User: What chemical problem does this site on the Zunongwangia NIPSNAP protein pose for a binder?

Expert: It mixes greasy aromatic side chains with hydroxyls and acids, so a binder must cover nonpolar surface without stranding polar groups. The structures and binding effects here are a prediction model's estimates, not measurements.

User: The target sequence is: MRNLSITFAIIFSFLCFSLHAQEESEEMKPTKLDNPEWYYVSKIKFKSGHYNRAKEILNDFYFKASKAYGGQLPKMILRSFTGSYDMMIVWEMKEGLTEFEWETSPDDIAFYTELIKLTGSKEEADKIIKEFQELIDTSDGQLALNFKLE

The starting minibinder, an N-terminal loop followed by three helices, is: MRRYFDKDFKESAREMRSLLKEARKNGLSESEVTALVAAGFSSAKNMKEGIRKARKLIKEMIKQ

Predicted structure:
């Protein structure tokens, strides 16, 4: 099933089609994307004055629930002091692009189940989720690859 | 659980899922899809534009 010739052609085509494509000198060797590391980045601007409450919900509810079932935590969470966003949440996509294929993932279900336990009821869990969403002014997703630079 | 963190993930995931299923249905390999998605997103300013460009490249590949 896997075709290495197609893989090399695809990788080389990607490099040629990029806006920053290398001038494809005849001396360049093709570079294969071995084990591509896909990332999804949630970039969030919170409504004025709401950053601290958002942080509390993440610490006291979201990540506490995730830890309770051994769920994936973000690779990193960055507070952005400049630019258009207050917070950047970096997720490693361990299953690559196929992680987008879940309509509702097992992780979604496990998280919600533990949030219900933590808050005492479905109604209270839903209130926490709604509150967090209402603290968001704008958000933007970003798809990224981690490239090794050496 | 990413759907609980931002307003964009659920819609982006739905659009990506549709694109990936179309590619697989038409016999594109995981390697081909990875490259076409990367190519589509390389000049995109956001998820919506990246998805649109990736889908166009996938449709063109399917015609071949």
């Amino acid at each position: 099933m896997r075709n290495l010739s197609i893989t090399f052609a695809i990788i080389f085509s990607f490099l040629c089609f990029s806006l920053h494509a290398q001038e494809e000198s005849e001396e360049m060797k093709p570079t294969k994307l071995d084990n591509p590391e896909w990332y999804y980045v949630s970039k969030i601007k919170f409504k004025s004055g709401h950053y601290n409450r958002a942080k509390e919900i993440l610490n006291d509810f979201y990540f506490k629930a995730s830890k309770a079932y051994g769920g994936q935590l973000p690779k990193m969470i960055l507070r952005s002091f400049t630019g258009s966003y207050d917070m950047m949440i970096v997720w490693e996509m361990k299953e690559g692009l196929t992680e987008f294929e879940w309509e509702t993932s097992p992780d979604d279900i496990a998280f919600y189940t533990e949030l219900i336990k933590l808050t005492g009821s479905k109604e209270e869990a839903d209130k926490i989720i709604k509150e967090f969403q209402e603290l968001i002014d704008t958000s933007d997703g970003q798809l990224a690859l981690n490239f090794k630079l050496e | 659980m990413r759907r609980y963190f931002d307003k964009d993930f659920k819609e982006s995931a739905r659009e990506m899922r549709s694109l990936l299923k179309e590619a697989r249905k038409n016999g594109l390999s995981e390697s081909e899809v990875t490259a076409l998605v990367a190519a589509g997103f390389s000049s995109a300013k956001n998820m919506k534009e990246g998805i649109r460009k990736a889908r166009k490249l996938i449709k063109e590949m399917i015609k071949q």

What happens when the binder's Ala13 goes to Met and Ala39 to Gly?

Expert: The pair is predicted to impair binding. Ala13 only grazes target Phe100, while Met lies against it and Trp102. Gly39, however, gives up alanine's contact with target Phe14, and glycine may also loosen the second helix. The starting design remains the current lead.

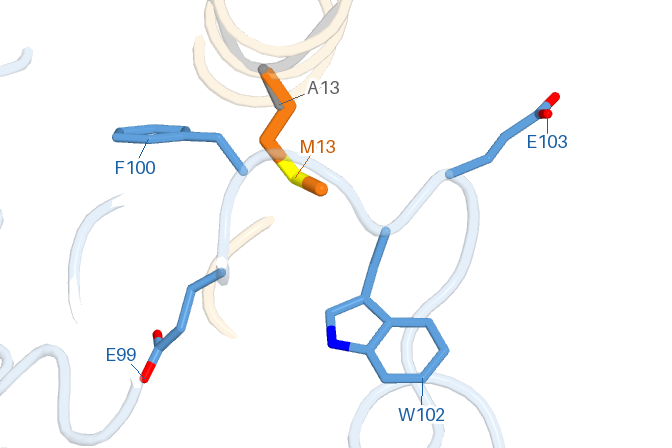
Ala13 to Met near target Phe100 and Trp102, with the old side chain gray, the new one orange and target residues blue. Here and below, any dashes link polar atoms that lie close in one sampled model; a bond that most other predictions lack is treated as absent in the text.

User: What about Arg3 to Ala with Ser31 to Asp?

Expert: The modelled interface improves, making this the current lead. The loop's Arg3 loses its salt bridge to target Asp108 and its hydrogen bond to the Glu103 backbone. In the second helix, where serine had no lasting partner, Asp31 pairs with target Lys32. That new bridge may help, but the step cannot separate the substitutions.

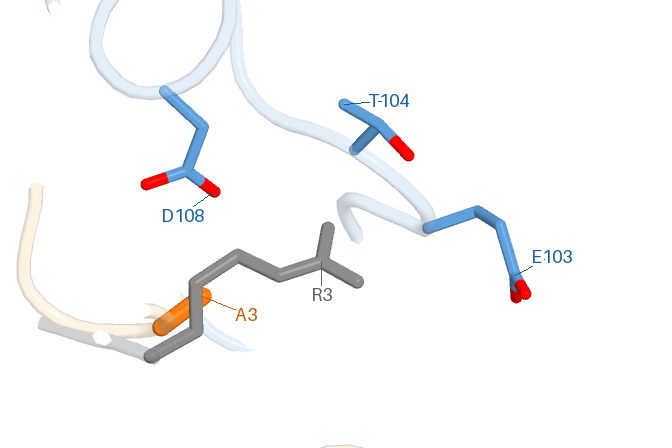
Arg3 to Ala beside target Glu103, Thr104 and Asp108.

User: Next come Arg2 to Phe, Phe5 to Leu, Asp6 to Thr and Asp8 to Thr.

Expert: Predicted binding is essentially unchanged, so the current lead stays. Phe2 still touches target Trp91 but lacks arginine's bonds to Gln72 and Glu99. The smaller Leu5 no longer reaches target Leu58 or Phe63. Thr6 trades a hydrogen bond to target Ser42 for contact with Ile44, and Thr8 still bonds to Ser139. Gains and losses may cancel.

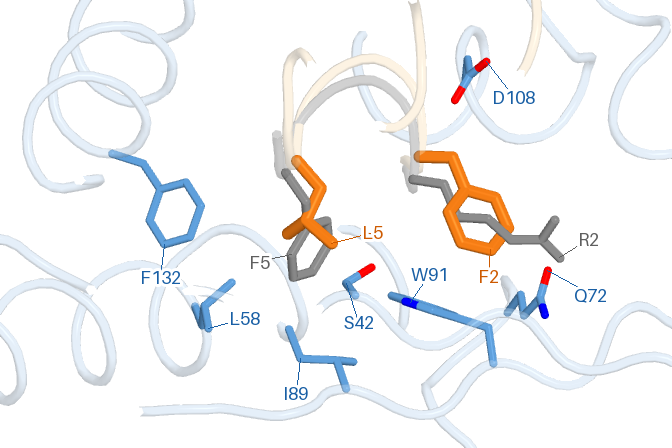
Phe5 to Leu and Arg2 to Phe, with target Leu58, Gln72, Ile89 and Trp91.

User: And Arg2 to Ala with Met47 to Lys?

Expert: That design is predicted to bind far more weakly and is dropped. Ala2 cannot keep arginine's links to target Gln72 and Glu99. In the third helix, Lys47 gains a salt bridge to target Asp140 but leaves Tyr40, Gln142 and Leu143, which methionine covered. Since Phe2 lost the same polar links in a neutral step, suspicion leans toward the lysine.

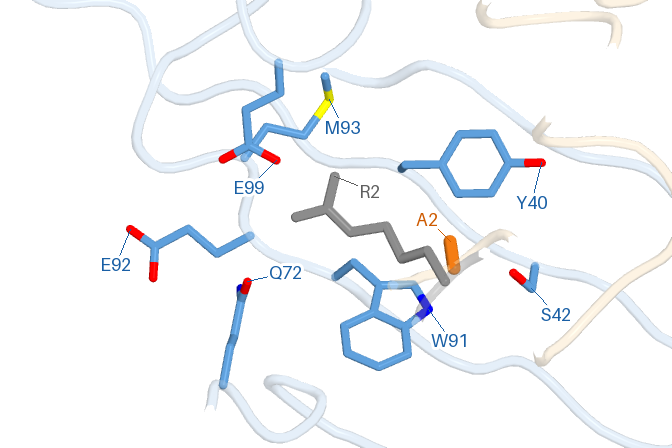
Arg2 to Ala near target Gln72, Trp91 and Glu99.

User: How does Ala3 to Ser with Met16 to Trp fare?

Expert: The modelled interface deteriorates sharply, and neither is kept. Ser3 adds a hydrogen bond to target Asp108, and Trp16 meets target Phe100 as methionine did. But the binder moves, and its Leu20 leaves target Leu97. Perhaps the rigid indole is too bulky for this face of the first helix.

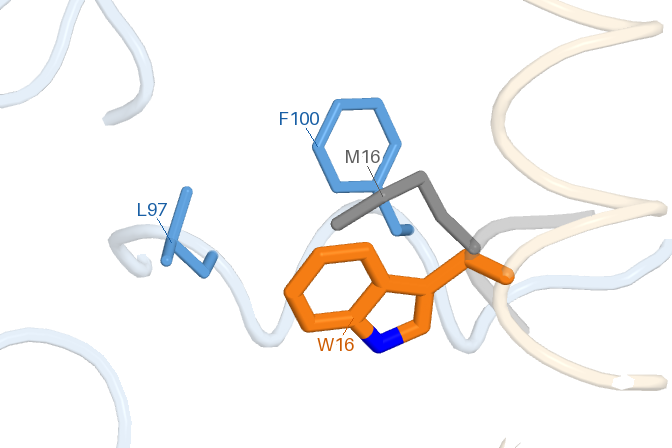
Met16 to Trp beside target Leu97 and Phe100.

User: What do Asp6 to Thr and Phe9 to Asp do?

Expert: They are predicted to improve binding and give the new current lead. Phe9, in the first helix, rested against target Tyr40 and Phe100; Asp9 instead hydrogen-bonds to Tyr40 and Ser42, whose hydroxyls suit a carboxylate. Thr6 gives up Ser42, touches target Ile44 and Ile136, and bonds to Ser139. The binder also repositions, so the benefit may be shared.

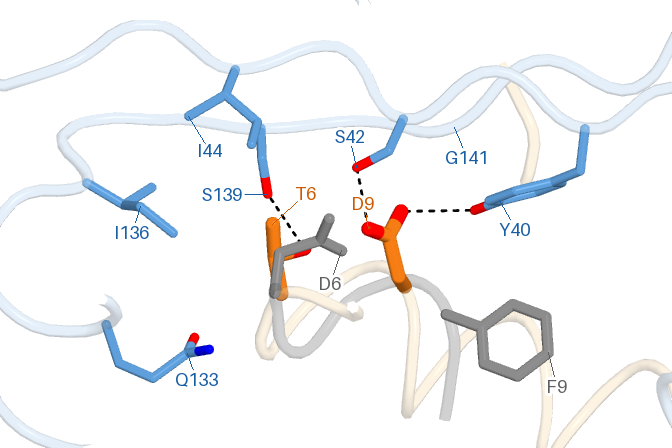
Asp6 to Thr and Phe9 to Asp, with target Tyr40, Ser42, Ile44, Ile136 and Ser139.

User: Suppose Tyr4 goes to Gln, Lys7 to Arg, Arg24 to Ile and Thr34 to Ala.

Expert: This variant underperforms badly in silico and is discarded. Tyr4 sat among target Leu58, Tyr62, Phe63, Pro74, Trp91 and Phe111, whereas Gln4 holds nothing as the binder shifts. Ile24 forfeits the salt bridge to target Glu101, Ala34 loosens contact with Leu33, Pro36 and Trp38, and position 7 stays marginal. Vacating the hydrophobic pocket is plausibly the main cost.

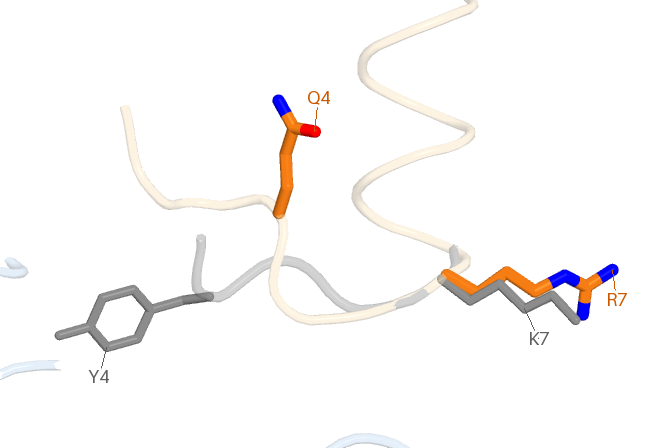
Tyr4 to Gln and Lys7 to Arg, with the old binder overlaid on the new pose and no target residue near enough to draw.

User: What follows from Met16 to Lys and Asp31 to Phe?

Expert: Predicted binding is far worse, so the current lead stands. The binder cannot be placed reliably, leaving only the old contacts to reason from. Lysine would bring a charge to target Phe100, where methionine lay, and phenylalanine cannot form aspartate's salt bridge with target Lys32.

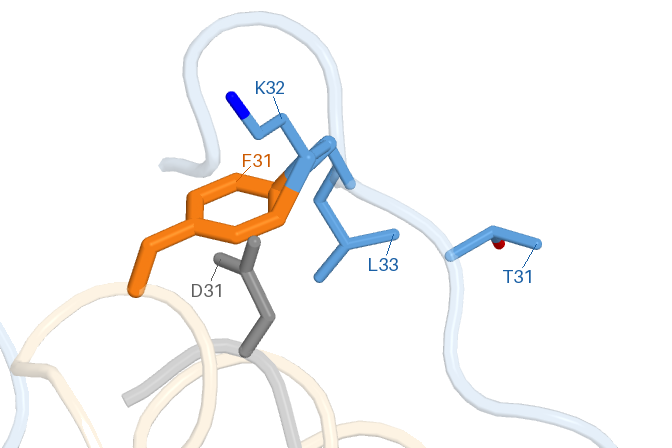
Asp31 to Phe near target Thr31, Lys32 and Leu33.

User: How about Met1 to Leu and Leu20 to Phe?

Expert: The design performs about equally in silico and is not adopted. The binder settles differently, with Leu1 keeping target Trp91 and exchanging Met93 for Asp107 and Phe111. Phe20 retains target Leu97 and Glu101 and adds Thr98. Both positions stay nonpolar, which may explain the tolerance.

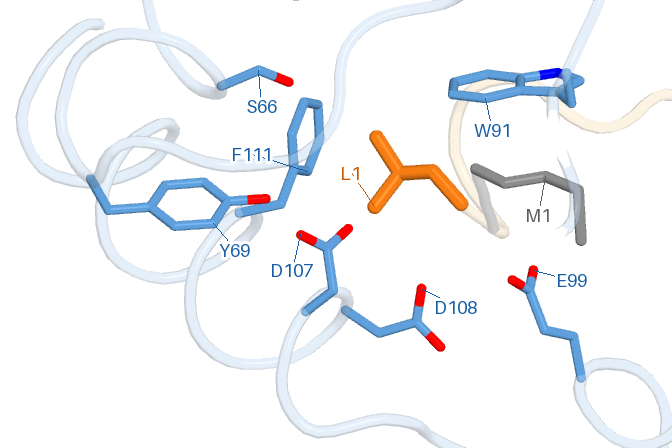
Met1 to Leu near target Trp91, Asp107 and Phe111.

User: Now take Phe5 to Leu, Asp9 to Glu, Arg17 to Asp and Asp31 to Glu.

Expert: Together they are predicted to bind worse, and none carries forward. Leu5, Glu9 and Glu31 preserve their predecessors' contacts. Arg17, though, lay along target Phe100, Glu101 and Glu103 and bonded to the Trp102 backbone. Asp17 keeps only Glu101, placing acid beside acid, so repulsion is a likely contributor.

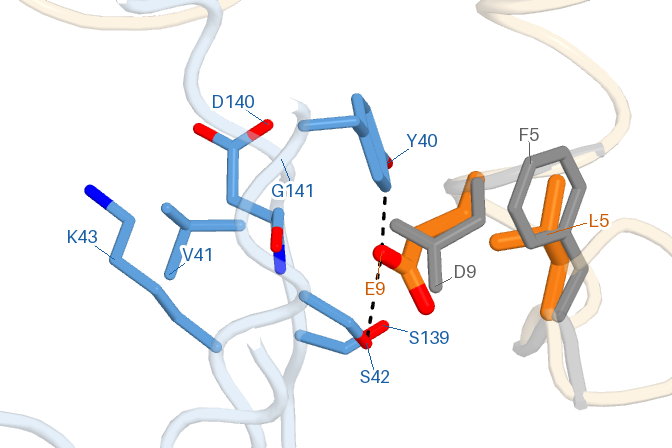
Asp9 to Glu and Phe5 to Leu, with target Tyr40, Ser42 and Asp140.

User: What of Lys21 to Gly with Glu32 to Trp?

Expert: The modelled interface is about as good as before, and the current lead is retained. Position 21 has no persistent target partner with either residue. Trp32 reaches target Pro30 where glutamate held nothing, apparently too peripheral a contact to matter.

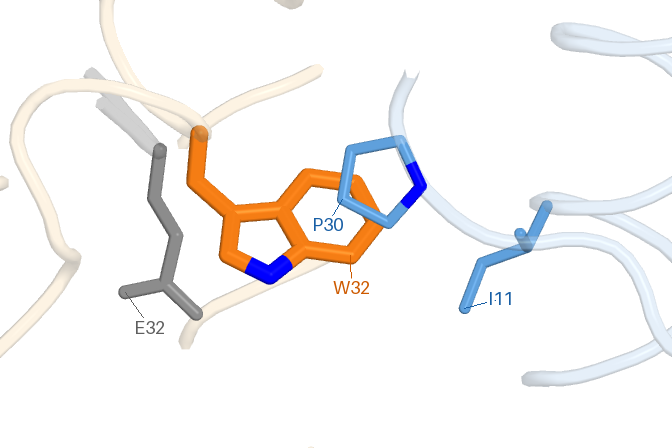
Glu32 to Trp near target Ile11 and Pro30.

User: And Met1 to Leu with Asp31 to Tyr?

Expert: These are predicted to impair binding severely and are set aside. Leu1 adds target Tyr62, Phe63 and Phe111, but the binder shifts, its Tyr4 leaves target Leu58, and Tyr31 loses the bridge to target Lys32. Leu1 was tolerated alongside Phe20, so the aromatic at 31 is the likelier cause.

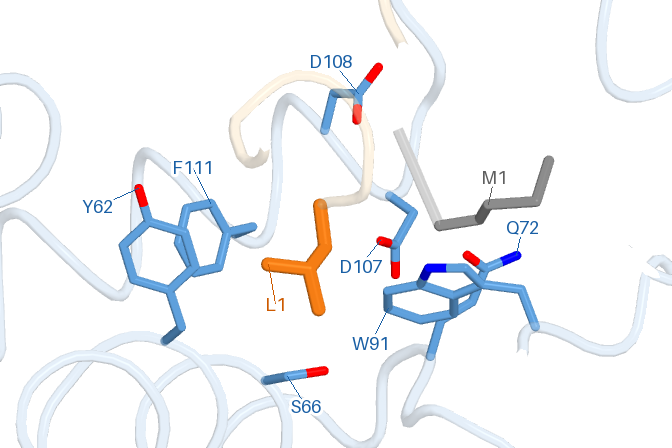
Met1 to Leu near target Tyr62, Trp91 and Phe111, with the old binder overlaid on the new pose.

User: What comes of Tyr4 to Trp, Ser12 to Tyr, Glu15 to Gly and Ala38 to Trp?

Expert: The result outperforms the current lead in silico and replaces it. Trp4 gives up tyrosine's hydrogen bonds and its contacts with target Phe63 and Phe111, but reaches Ile77 and Ile89 in the pocket. Tyr12 bonds to target Asp140 and covers Gly141, while Trp38 rests against target Leu33 and Leu145; both replace small residues that only brushed the target. Position 15 makes no stable contact either way. Better filling of the surface probably helps, though no substitution is isolated.

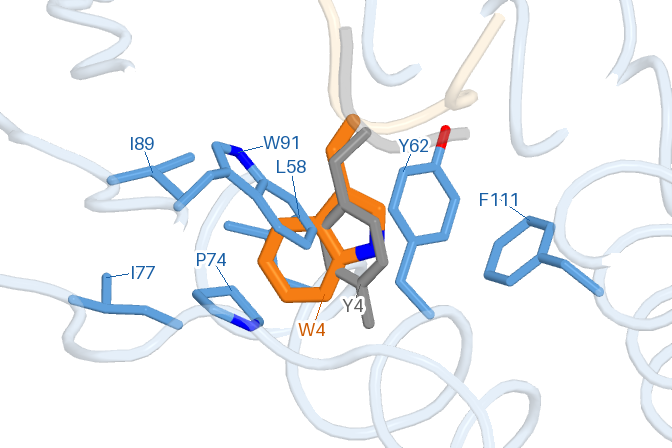
Tyr4 to Trp among target Leu58, Tyr62, Pro74, Ile77, Ile89 and Trp91.

User: Consider Asp9 to Gln, Met16 to Lys, Leu20 to Phe and Ala39 to Leu.

Expert: This design is predicted to bind much more weakly and is rejected. Its placement is too uncertain to read contacts from. Gln9 removes the carboxylate that engaged target Tyr40 and Ser42. Phe20 was tolerated earlier, and Ala39 had no stable partner. Lys16, replacing the methionine on target Phe100, also appeared in the earlier unplaceable design, making it a suspect.

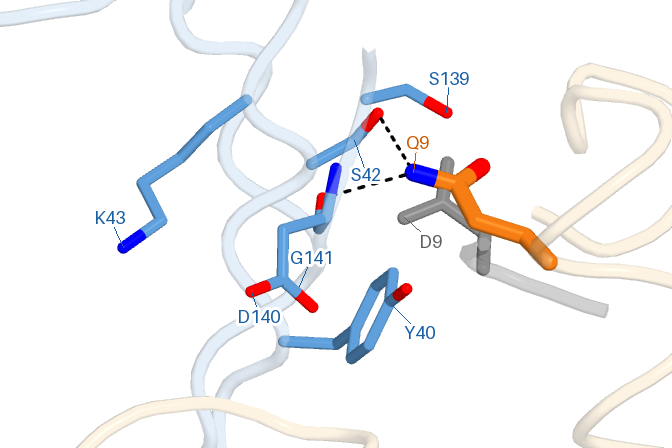
Asp9 to Gln near target Tyr40 and Ser42.

User: What about Ala3 to Ile and Asp9 to Tyr?

Expert: The modelled interface deteriorates, so the current lead holds. Ala3 nestled against target Tyr62, Phe111 and Ile129; Ile3 touches only Asp108. Tyr9 contacts target Tyr40 and Phe100 but loses aspartate's hydrogen bonds. The binder moves, pulling its Trp4 off target Leu58 and Tyr62. Either added bulk or the lost bonds could be responsible.

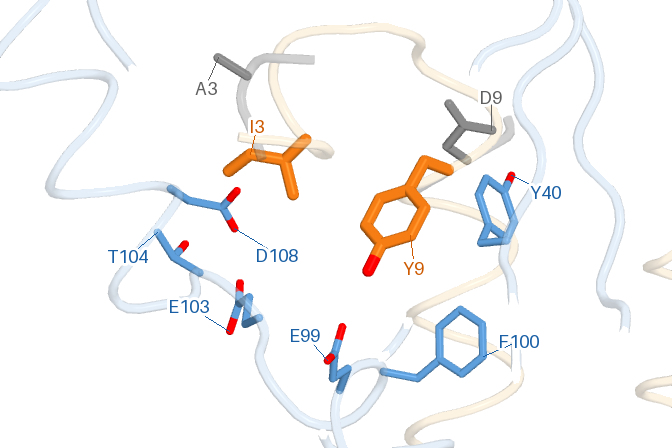
Ala3 to Ile and Asp9 to Tyr near target Tyr40, Phe100 and Asp108, with the old binder overlaid on the new pose.

User: And Met1 to Phe, Leu20 to Tyr, Val33 to Ile and Phe41 to Trp?

Expert: Binding is predicted to be far worse, and they are not kept. Phe1 meets target Trp91 and Glu99 but loses Met1's backbone bonds to Glu103 and Asp108. Tyr20 leaves target Leu97, Trp41 stays on Leu143, and position 33 remains without a partner. The binder shifts, dislodging its Ala3 from target Tyr62 and Ile129. The contacts do not single out a cause.

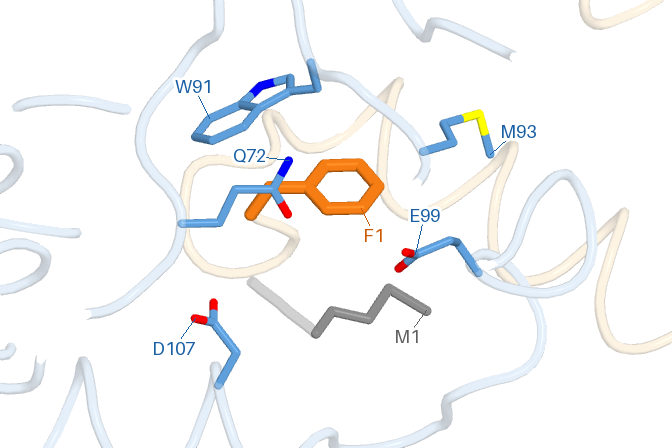
Met1 to Phe near target Trp91, Glu99 and Asp107, with the old binder overlaid on the new pose.

User: Which design is best overall?

Expert: The one carrying Ala3, Trp4, Thr6, Asp9, Tyr12, Gly15, Asp31 and Trp38. It has a confidently modelled interface and is predicted to bind far better than the start.

Its sequence is: MRAWFTKDDKEYARGMRSLLKEARKNGLSEDEVTALVWAGFSSAKNMKEGIRKARKLIKEMIKQ

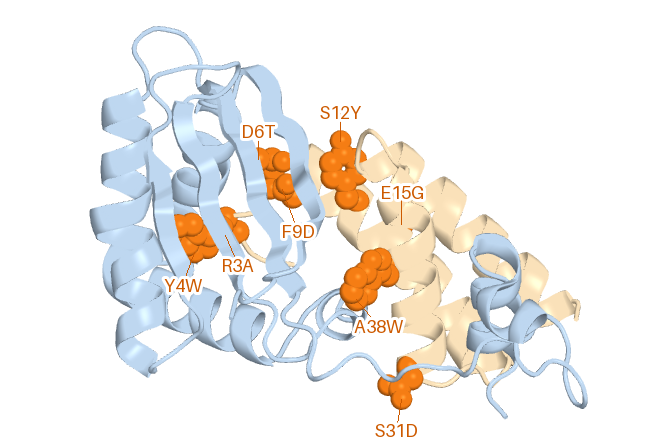
The final complex, with the target pale blue, the binder pale orange and side chains that differ from the start as orange spheres.

User: So what does this target want from a binder?

Expert: The predictions favor a large aromatic at binder position 4, in the pocket around target Leu58, Tyr62, Ile89 and Trp91, with a small alanine at 3. They favor Thr6 and Asp9 for the hydroxyls of target Ser139, Tyr40 and Ser42, and Tyr12 for Asp140. Nonpolar residues carry much of the rest: Met16 on target Phe100, Leu20 on Leu97, Trp38 on Leu33 and Leu145, and Phe41 and Met47 on Leu143. Arginines at 17 and 24 complement target Glu103 and Glu101.

The predictions disfavor glutamine at 4, lysine or tryptophan at 16, lysine at 47, an acid at 17, and aromatics at 31, although Asp31's salt bridge is absent from the final model. Every step changes several residues at once, so each of these preferences is an inference.